Designing a minibinder for a ginger EARLY FLOWERING 4 domain protein

The target is the Protein EARLY FLOWERING 4 domain-containing protein of Zingiber officinale.

Target sequence: MEGGSGSAGQLDGKVMQTFQKSFVQVQSILDHNRVLINEINQNHESKVPDNLSRNVGLIRELNDNIRRVVDLYADLSVSFSKSMEADSGHKRSRQQG

Starting binder sequence: MEEEEKKIEFLKKAIELLSENEELLIKAMIAKDALLEKIEKYFSSDDSDDDEKRFISILLQESKENLLKTIEEIQEIVEEFAEKVKKIKEEI

Backbone model:
């Protein structure tokens, strides 16, 4: 982005980097789930019962992966709130005036 | 007969788990929206540069689109599995 990384006083580069890393993780988890979904569809078209049983396991993996996504967003919310509490104090102190 | 009952059992279990996955995806959407609201409040109380808000909003929008697409795919699979259960029952 043309906005320079040298812009001090915005959200710190650490906070922005954390958001970017977490969103990349979310993207990676969802991309992996699409691979699992494709496998589930292939097994569903099979007439062999073992493939249907395998689908149950794959779907449990989908659920576990989405729980990770929920946890990632919750962790980001906590981290962001902590950053805002610290910055809020700085902003008011700076203005003192 | 017994084989067809096993197919129905596995399909019903799969539908149950996929419905749980859909609920988890909705929770992920709610958590994402709550985070966005916190970020928007921060930038609203400060007239500083909106470039950081825009960058974060783009990331959240991409994440939202991925979650919605996944929900749609899960709903399609549930519909297909439910139809297969119905057809197997009609053949029995």
């Amino acid at each position: 982005m043309e906005g320079g990384s040298g812009s001090a006083g915005q959200l710190d580069g650490k906070v922005m980097q954390t958001f970017q890393k977490s969103f990349v993780q979310v993207q990676s988890i969802l991309d992996h789930n699409r691979v699992l979904i494709n496998e589930i569809n292939q097994n569903h078209e099979s007439k062999v019962p073992d493939n249907l049983s395998r689908n149950v396991g794959l779907i449990r993996e989908l659920n576990d992966n989405i729980r990770r996504v929920v946890d990632l967003y919750a962790d980001l919310s906590v981290s962001f709130s902590k950053s805002m509490e610290a910055d809020s104090g700085h902003k008011r102190s700076r203005q003192q005036g | 007969m017994e084989e067809e009952e096993k197919k129905i059992e596995f399909l019903k279990k799969a539908i149950e788990l996929l419905s749980e996955n859909e609920e988890l995806l909705i929770k992920a959407m709610i958590a994402k929206d709550a985070l966005l609201e916190k970020i928007e409040k921060y930038f609203s109380s400060d007239d500083s540069d909106d470039d950081e808000k825009r960058f974060i909003s783009i990331l959240l929008q991409e994440s939202k689109e991925n979650l919605l697409k996944t929900i749609e795919e899960i709903q399609e699979i549930v519909e297909e599995f439910a139809e297969k259960v119905k057809k197997i029952k009609e053949e029995i």

Every structure and every verdict on binding here comes from computation, not from experiment.

1. Following L25M/L35Y/L67M/I77A, the complex is predicted to be about equally stable. Neither the starting binder nor this variant can be placed reliably on the target, so we have no contacts to compare. The starting design remains the incumbent, our best so far.

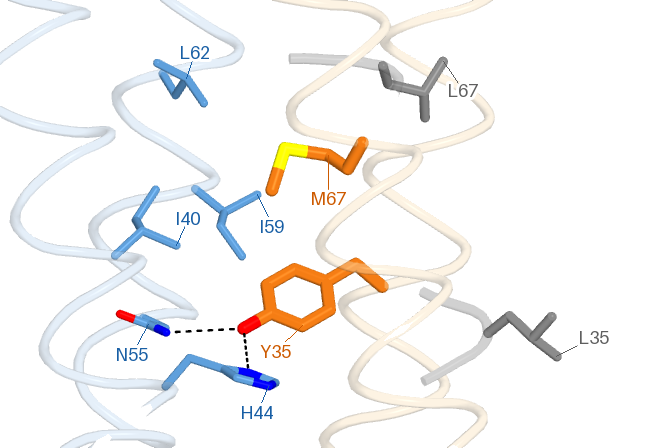
L35Y and L67M near target Ile40, His44 and Ile59, with the old binder laid onto the new pose, old side chains gray, new ones orange and target residues blue. These views use one predicted model apiece and draw its polar contacts as dashes; a bond that most other predictions lack is treated as absent in the text.

2. For the binder in complex with the target, E20T/N21A/F55K/L60I is predicted to reduce affinity. There is still no trustworthy pose, so contacts cannot tell us why.

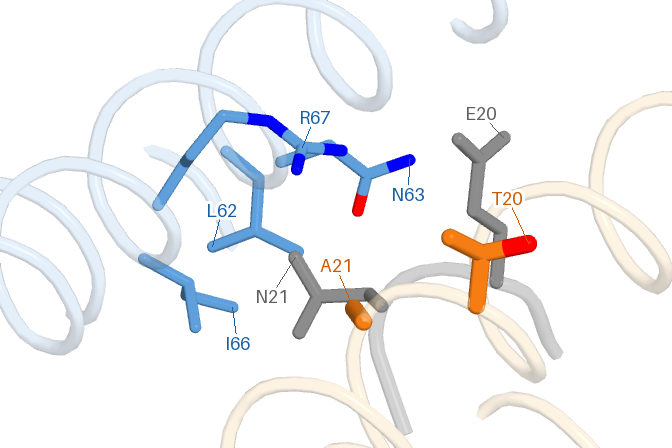
N21A and E20T beside target Leu62, Asn63, Ile66 and Arg67.

3. Once L24G/K69R is introduced, the design is expected to bind more weakly. Glycine tends to destabilize helices, which may matter here, but the placement remains uncertain. We keep the starting design.

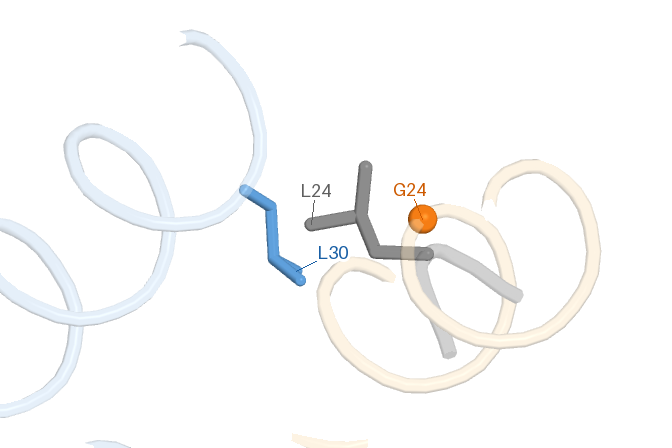
L24G near target Leu30, with the old binder laid onto the new pose.

4. Following A14S/L67I, the modelled complex is far more stable, and a well-defined pose appears. Binder Ile67, on the second helix, rests against target Leu30, while Ser14, on the first, just brushes target Leu52, Asn55, Val56 and Ile59. Branched isoleucine may fit that nonpolar spot well, but we cannot divide the credit between the mutations. Both go forward in the new incumbent.

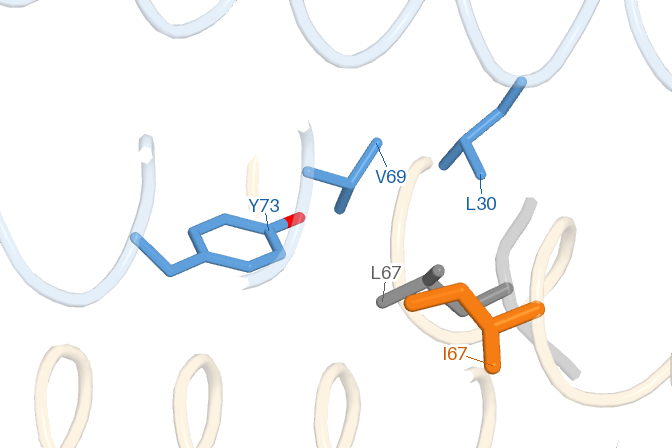
L67I with target Leu30, Val69 and Tyr73.

5. The L11E/L25A variant brings a large drop in predicted affinity. Binder Leu11 sits against target Leu52, and binder Leu25 against target Ile66, whereas their replacements hardly reach those partners. The pose shifts, and binder Asn21 loses its hydrogen bond to the backbone of target Leu62. New packing elsewhere apparently cannot make up for these losses.

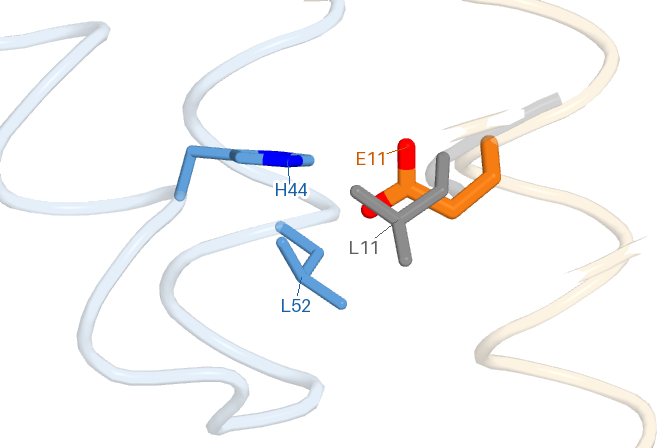
L11E beside target His44 and Leu52.

6. Once K69D/I77S is introduced, predicted binding becomes much weaker. Binder Lys69 lies along target Arg34 despite their like charges, and the shorter aspartate makes no lasting contact, let alone a salt bridge. At binder position 77, packing against target Asn41 gives way to a hydrogen bond. Reach and buried surface may count for more here than polar pairing.

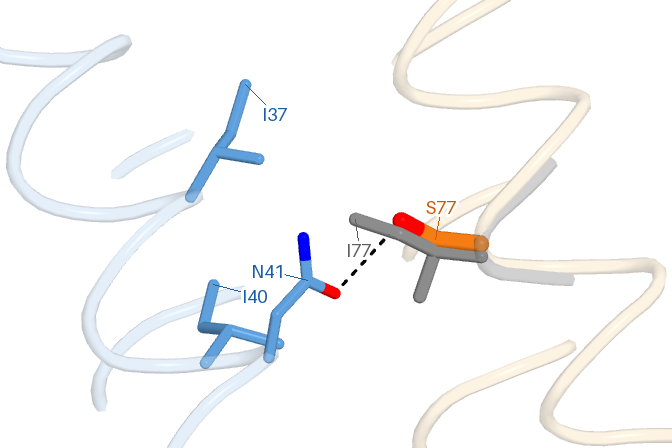
I77S with target Ile37, Ile40 and Asn41.

7. Following L60E/E73Q, the complex is computed to be more stable. Binder position 60 gives up its packing on target Phe23, and position 73 trades a salt bridge with target Arg34 for glancing contact with Ile37 and Asn38. Those losses do not explain the gain. It may arise elsewhere, since binder Leu35, Arg54 and Phe55 now meet target Phe19, Met16 and Val15, respectively, although other contacts disappear. This variant becomes the incumbent.

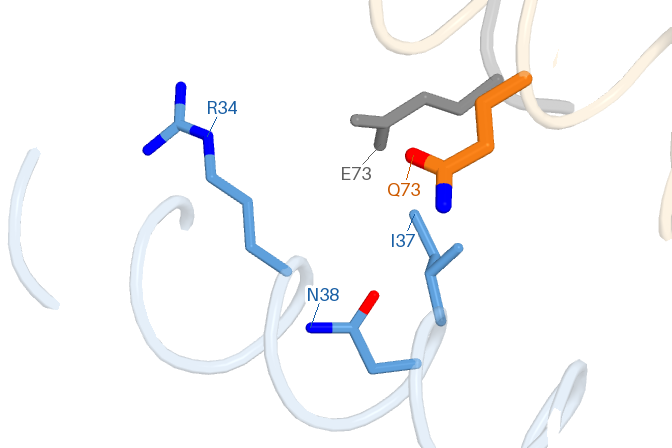
E73Q with target Arg34, Ile37 and Asn38.

8. For the bound design, L35Q/D51M/E62T/E80A is predicted to cut affinity sharply, and the pose becomes unreliable. In the incumbent, Leu35 nestles among target Phe19, Leu76 and Ser77. Binder Glu62 forms a salt bridge with target Arg34, binder Glu80 hydrogen-bonds to target His44, and binder Asp51 only grazes target Met16. Making position 35 polar is a plausible cause, but so is losing either glutamate.

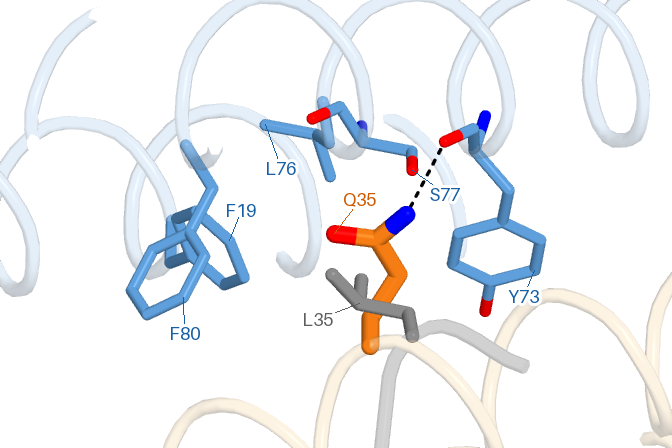
L35Q among target Phe19, Tyr73, Leu76, Ser77 and Phe80.

9. Once F10D/I39F/N66K/K84Q is introduced, the design is predicted to bind more tightly. Where binder Asn66 scarcely reaches target Arg34, Lys66 hydrogen-bonds to target Gln27, lies against Leu30 and forms a salt bridge with Asp31. Lysine's long hydrocarbon stem and charged tip seem well matched to that mixed patch. Binder Asp10 gives up the phenylalanine's contact with target Leu52 but adds a hydrogen bond to Ser53. Binder position 39 keeps target Phe19 and exchanges Phe80 for Met16, and binder Gln84 leans on target His44 where lysine bonds to its backbone. The pose also shifts, so no single mutation earns the credit. All four enter the incumbent.

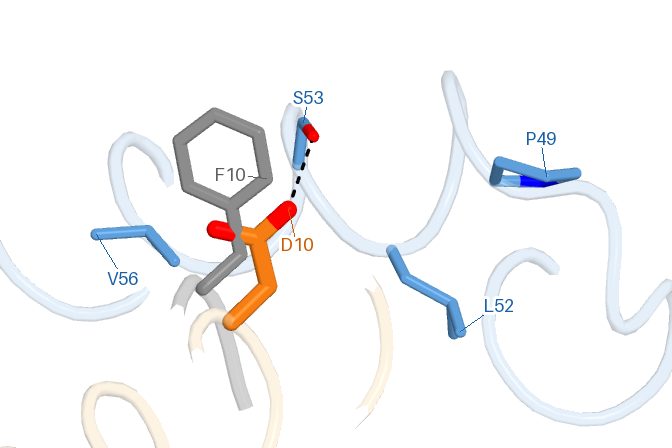
F10D with target Pro49, Leu52, Ser53 and Val56.

10. Following I26Q/F55K/L59F/K89E, predicted stability is about the same. Binder positions 26 and 89 have no persistent target contact before or after. Binder Lys55 largely lets go of target Gln20, while binder Phe59 picks it up and keeps target Phe23, so the changes may offset each other. The incumbent stays.

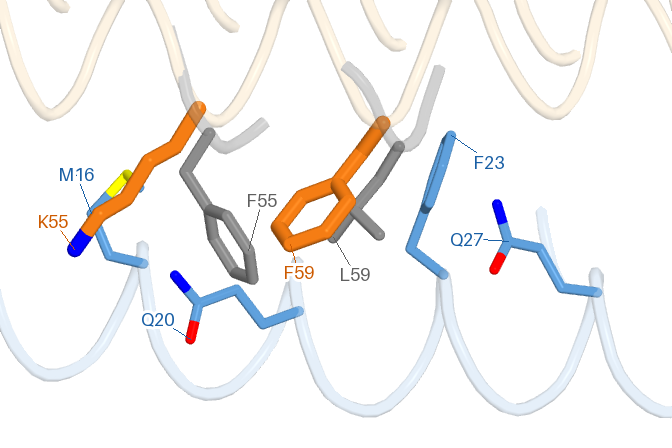
L59F and F55K with target Met16, Gln20, Phe23 and Gln27.

11. The L25W/K27F variant lowers computed affinity. Binder Trp25 keeps the leucine's partner, target Ile66, and adds Leu30 and Val69, while binder Phe27 loses the lysine's faint touch on target Val70. The backbone of binder Asn21 also loses a hydrogen bond to target Asn63. Perhaps the bulky ring disturbs the neighboring fit even as it touches more of the target.

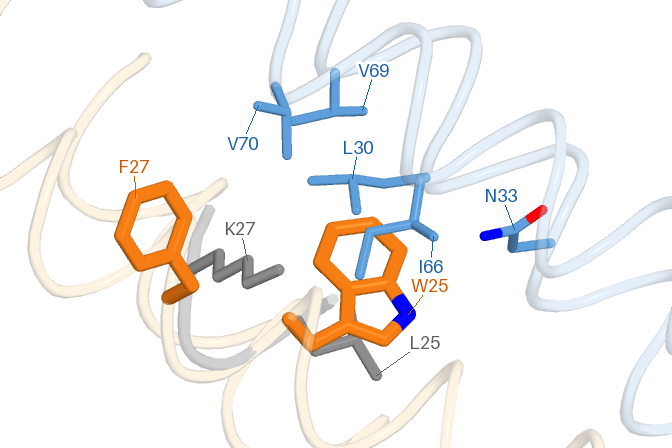
L25W and K27F with target Leu30, Ile66, Val69 and Val70.

12. Once E20D/K38Y/F43H/F55W is introduced, we expect a far weaker binder. Binder Asp20, one carbon shorter than glutamate, loses the salt bridge to target Arg67. Binder Tyr38 keeps a hydrogen bond to target Ser81 but not Ser77, and binder positions 43 and 55 come away from target Phe80 and Gln20, respectively. That salt bridge also vanishes in variant 10 with no clear net cost, so the damage is probably cumulative.

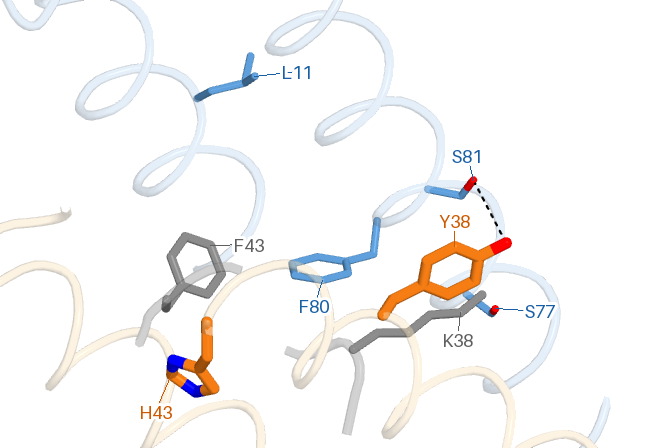
K38Y and F43H with target Ser77, Phe80 and Ser81.

13. Following K7R/L24V/A31G/E52Y, the modelled complex is much less stable. Binder Arg7 preserves the contacts with target Pro49 and Leu52, and binder Tyr52 draws closer to target Met16. However, binder Val24 lacks the leucine's reach to target Asn63, and binder Gly31 all but loses target Tyr73. Nearby polar links to target Asn63 and Arg67 go too. Trimming these side chains on the first helix is a likely cause, though not an isolated one.

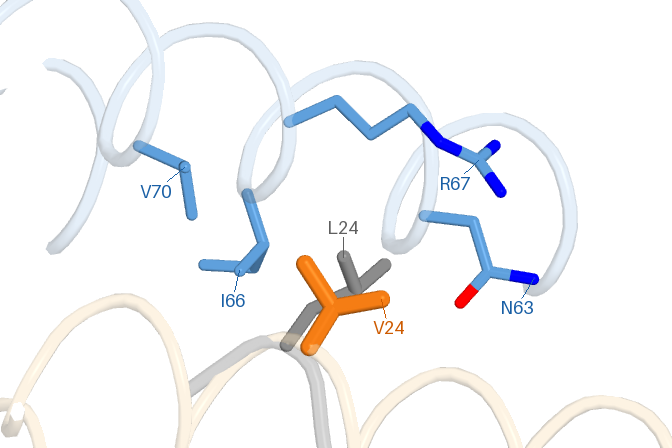
L24V with target Asn63, Ile66, Arg67 and Val70.

14. For the binder on its target, L24H/K66G/Q73V/I77Q is predicted to be an affinity-reducing change. Binder Gly66 forfeits the lysine's hold on target Gln27, Leu30 and Asp31. Binder His24 loses target Asn63, and binder Gln77 only skims target Asn41, where isoleucine packs. Binder position 73 stays marginal either way, so the other three mutations look more responsible.

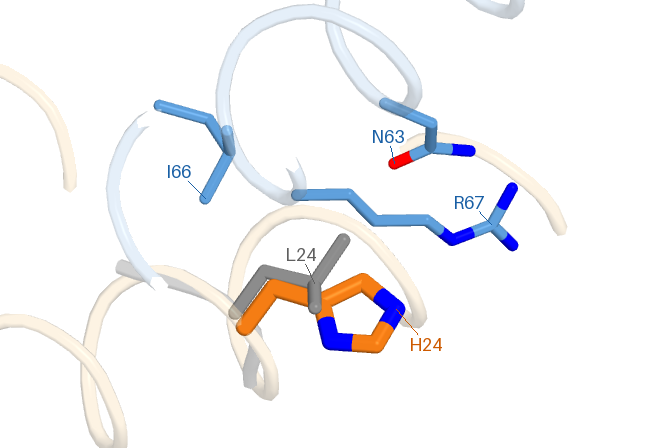
L24H with target Asn63, Ile66 and Arg67.

15. Once I56Q/F81L is introduced, computed binding becomes far weaker. Binder Ile56 fits against target Met16, Phe19 and Gln20, but glutamine holds none of them, and the pose shifts. Binder Leu81 still meets target His44, as the phenylalanine does. The likelier problem is therefore a polar amide facing a largely hydrophobic patch.

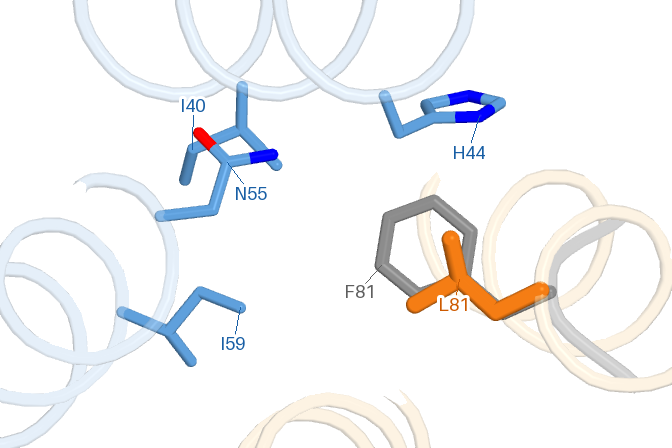
F81L with target Ile40, His44, Asn55 and Ile59.

16. Following K6Y/E52W, the complex is predicted to be about as stable as before. Binder position 6 loses a fleeting contact with target Ser53. Binder Trp52 covers target Met16 and Phe19, where glutamate hardly touches, but binder Phe39 moves from target Met16 to Phe80. Packing may simply be redistributed, and the incumbent stands.

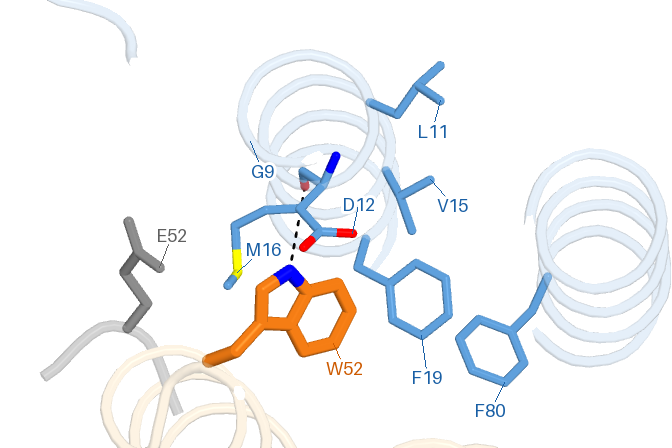
E52W with target Val15, Met16, Phe19 and Phe80.

The best design overall is variant 9, which carries F10D/A14S/I39F/L60E/N66K/L67I/E73Q/K84Q. It is predicted to bind far better than the start, with a confidently modelled interface.

Final binder sequence: MEEEEKKIEDLKKSIELLSENEELLIKAMIAKDALLEKFEKYFSSDDSDDDEKRFISILEQESKEKILKTIEQIQEIVEEFAEQVKKIKEEI

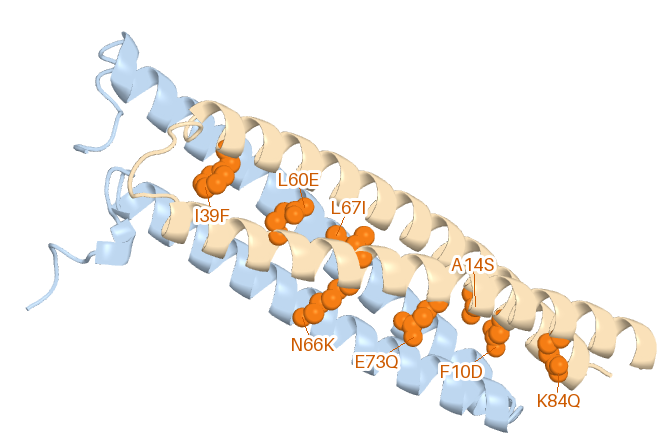
The whole final complex, with the target pale blue, the binder pale orange and side chains that differ from the start as orange spheres.

So what does this target want? The predictions favor a long nonpolar face spread over both binder helices. On the first, Leu11 meets target Leu52, binder Leu24 and Leu25 meet target Ile66, and binder Ala31 meets target Tyr73. Binder Leu35 and Phe39 join Ile56 from the second helix around target Phe19. Farther along, binder Ile67 and Ile77 supply branched side chains for target Leu30 and Asn41.

Around that face, the favored design has polar groups that can reach their partners: binder Asp10 to target Ser53, Glu20 to target Arg67, Asn21 to target Leu62 and Asn63, Lys38 to target Ser77 and Ser81, and Lys66 to target Gln27 and Asp31.

Because the mutations come in groups, each positional preference is an inference. Taken together, the predictions argue against shrinking the packing residues at binder positions 24, 25 and 31, or putting polar ones at 11, 35, 56 and 77. They also give no reason to add bulk for its own sake, since none of the variants that introduce tryptophan improves predicted binding.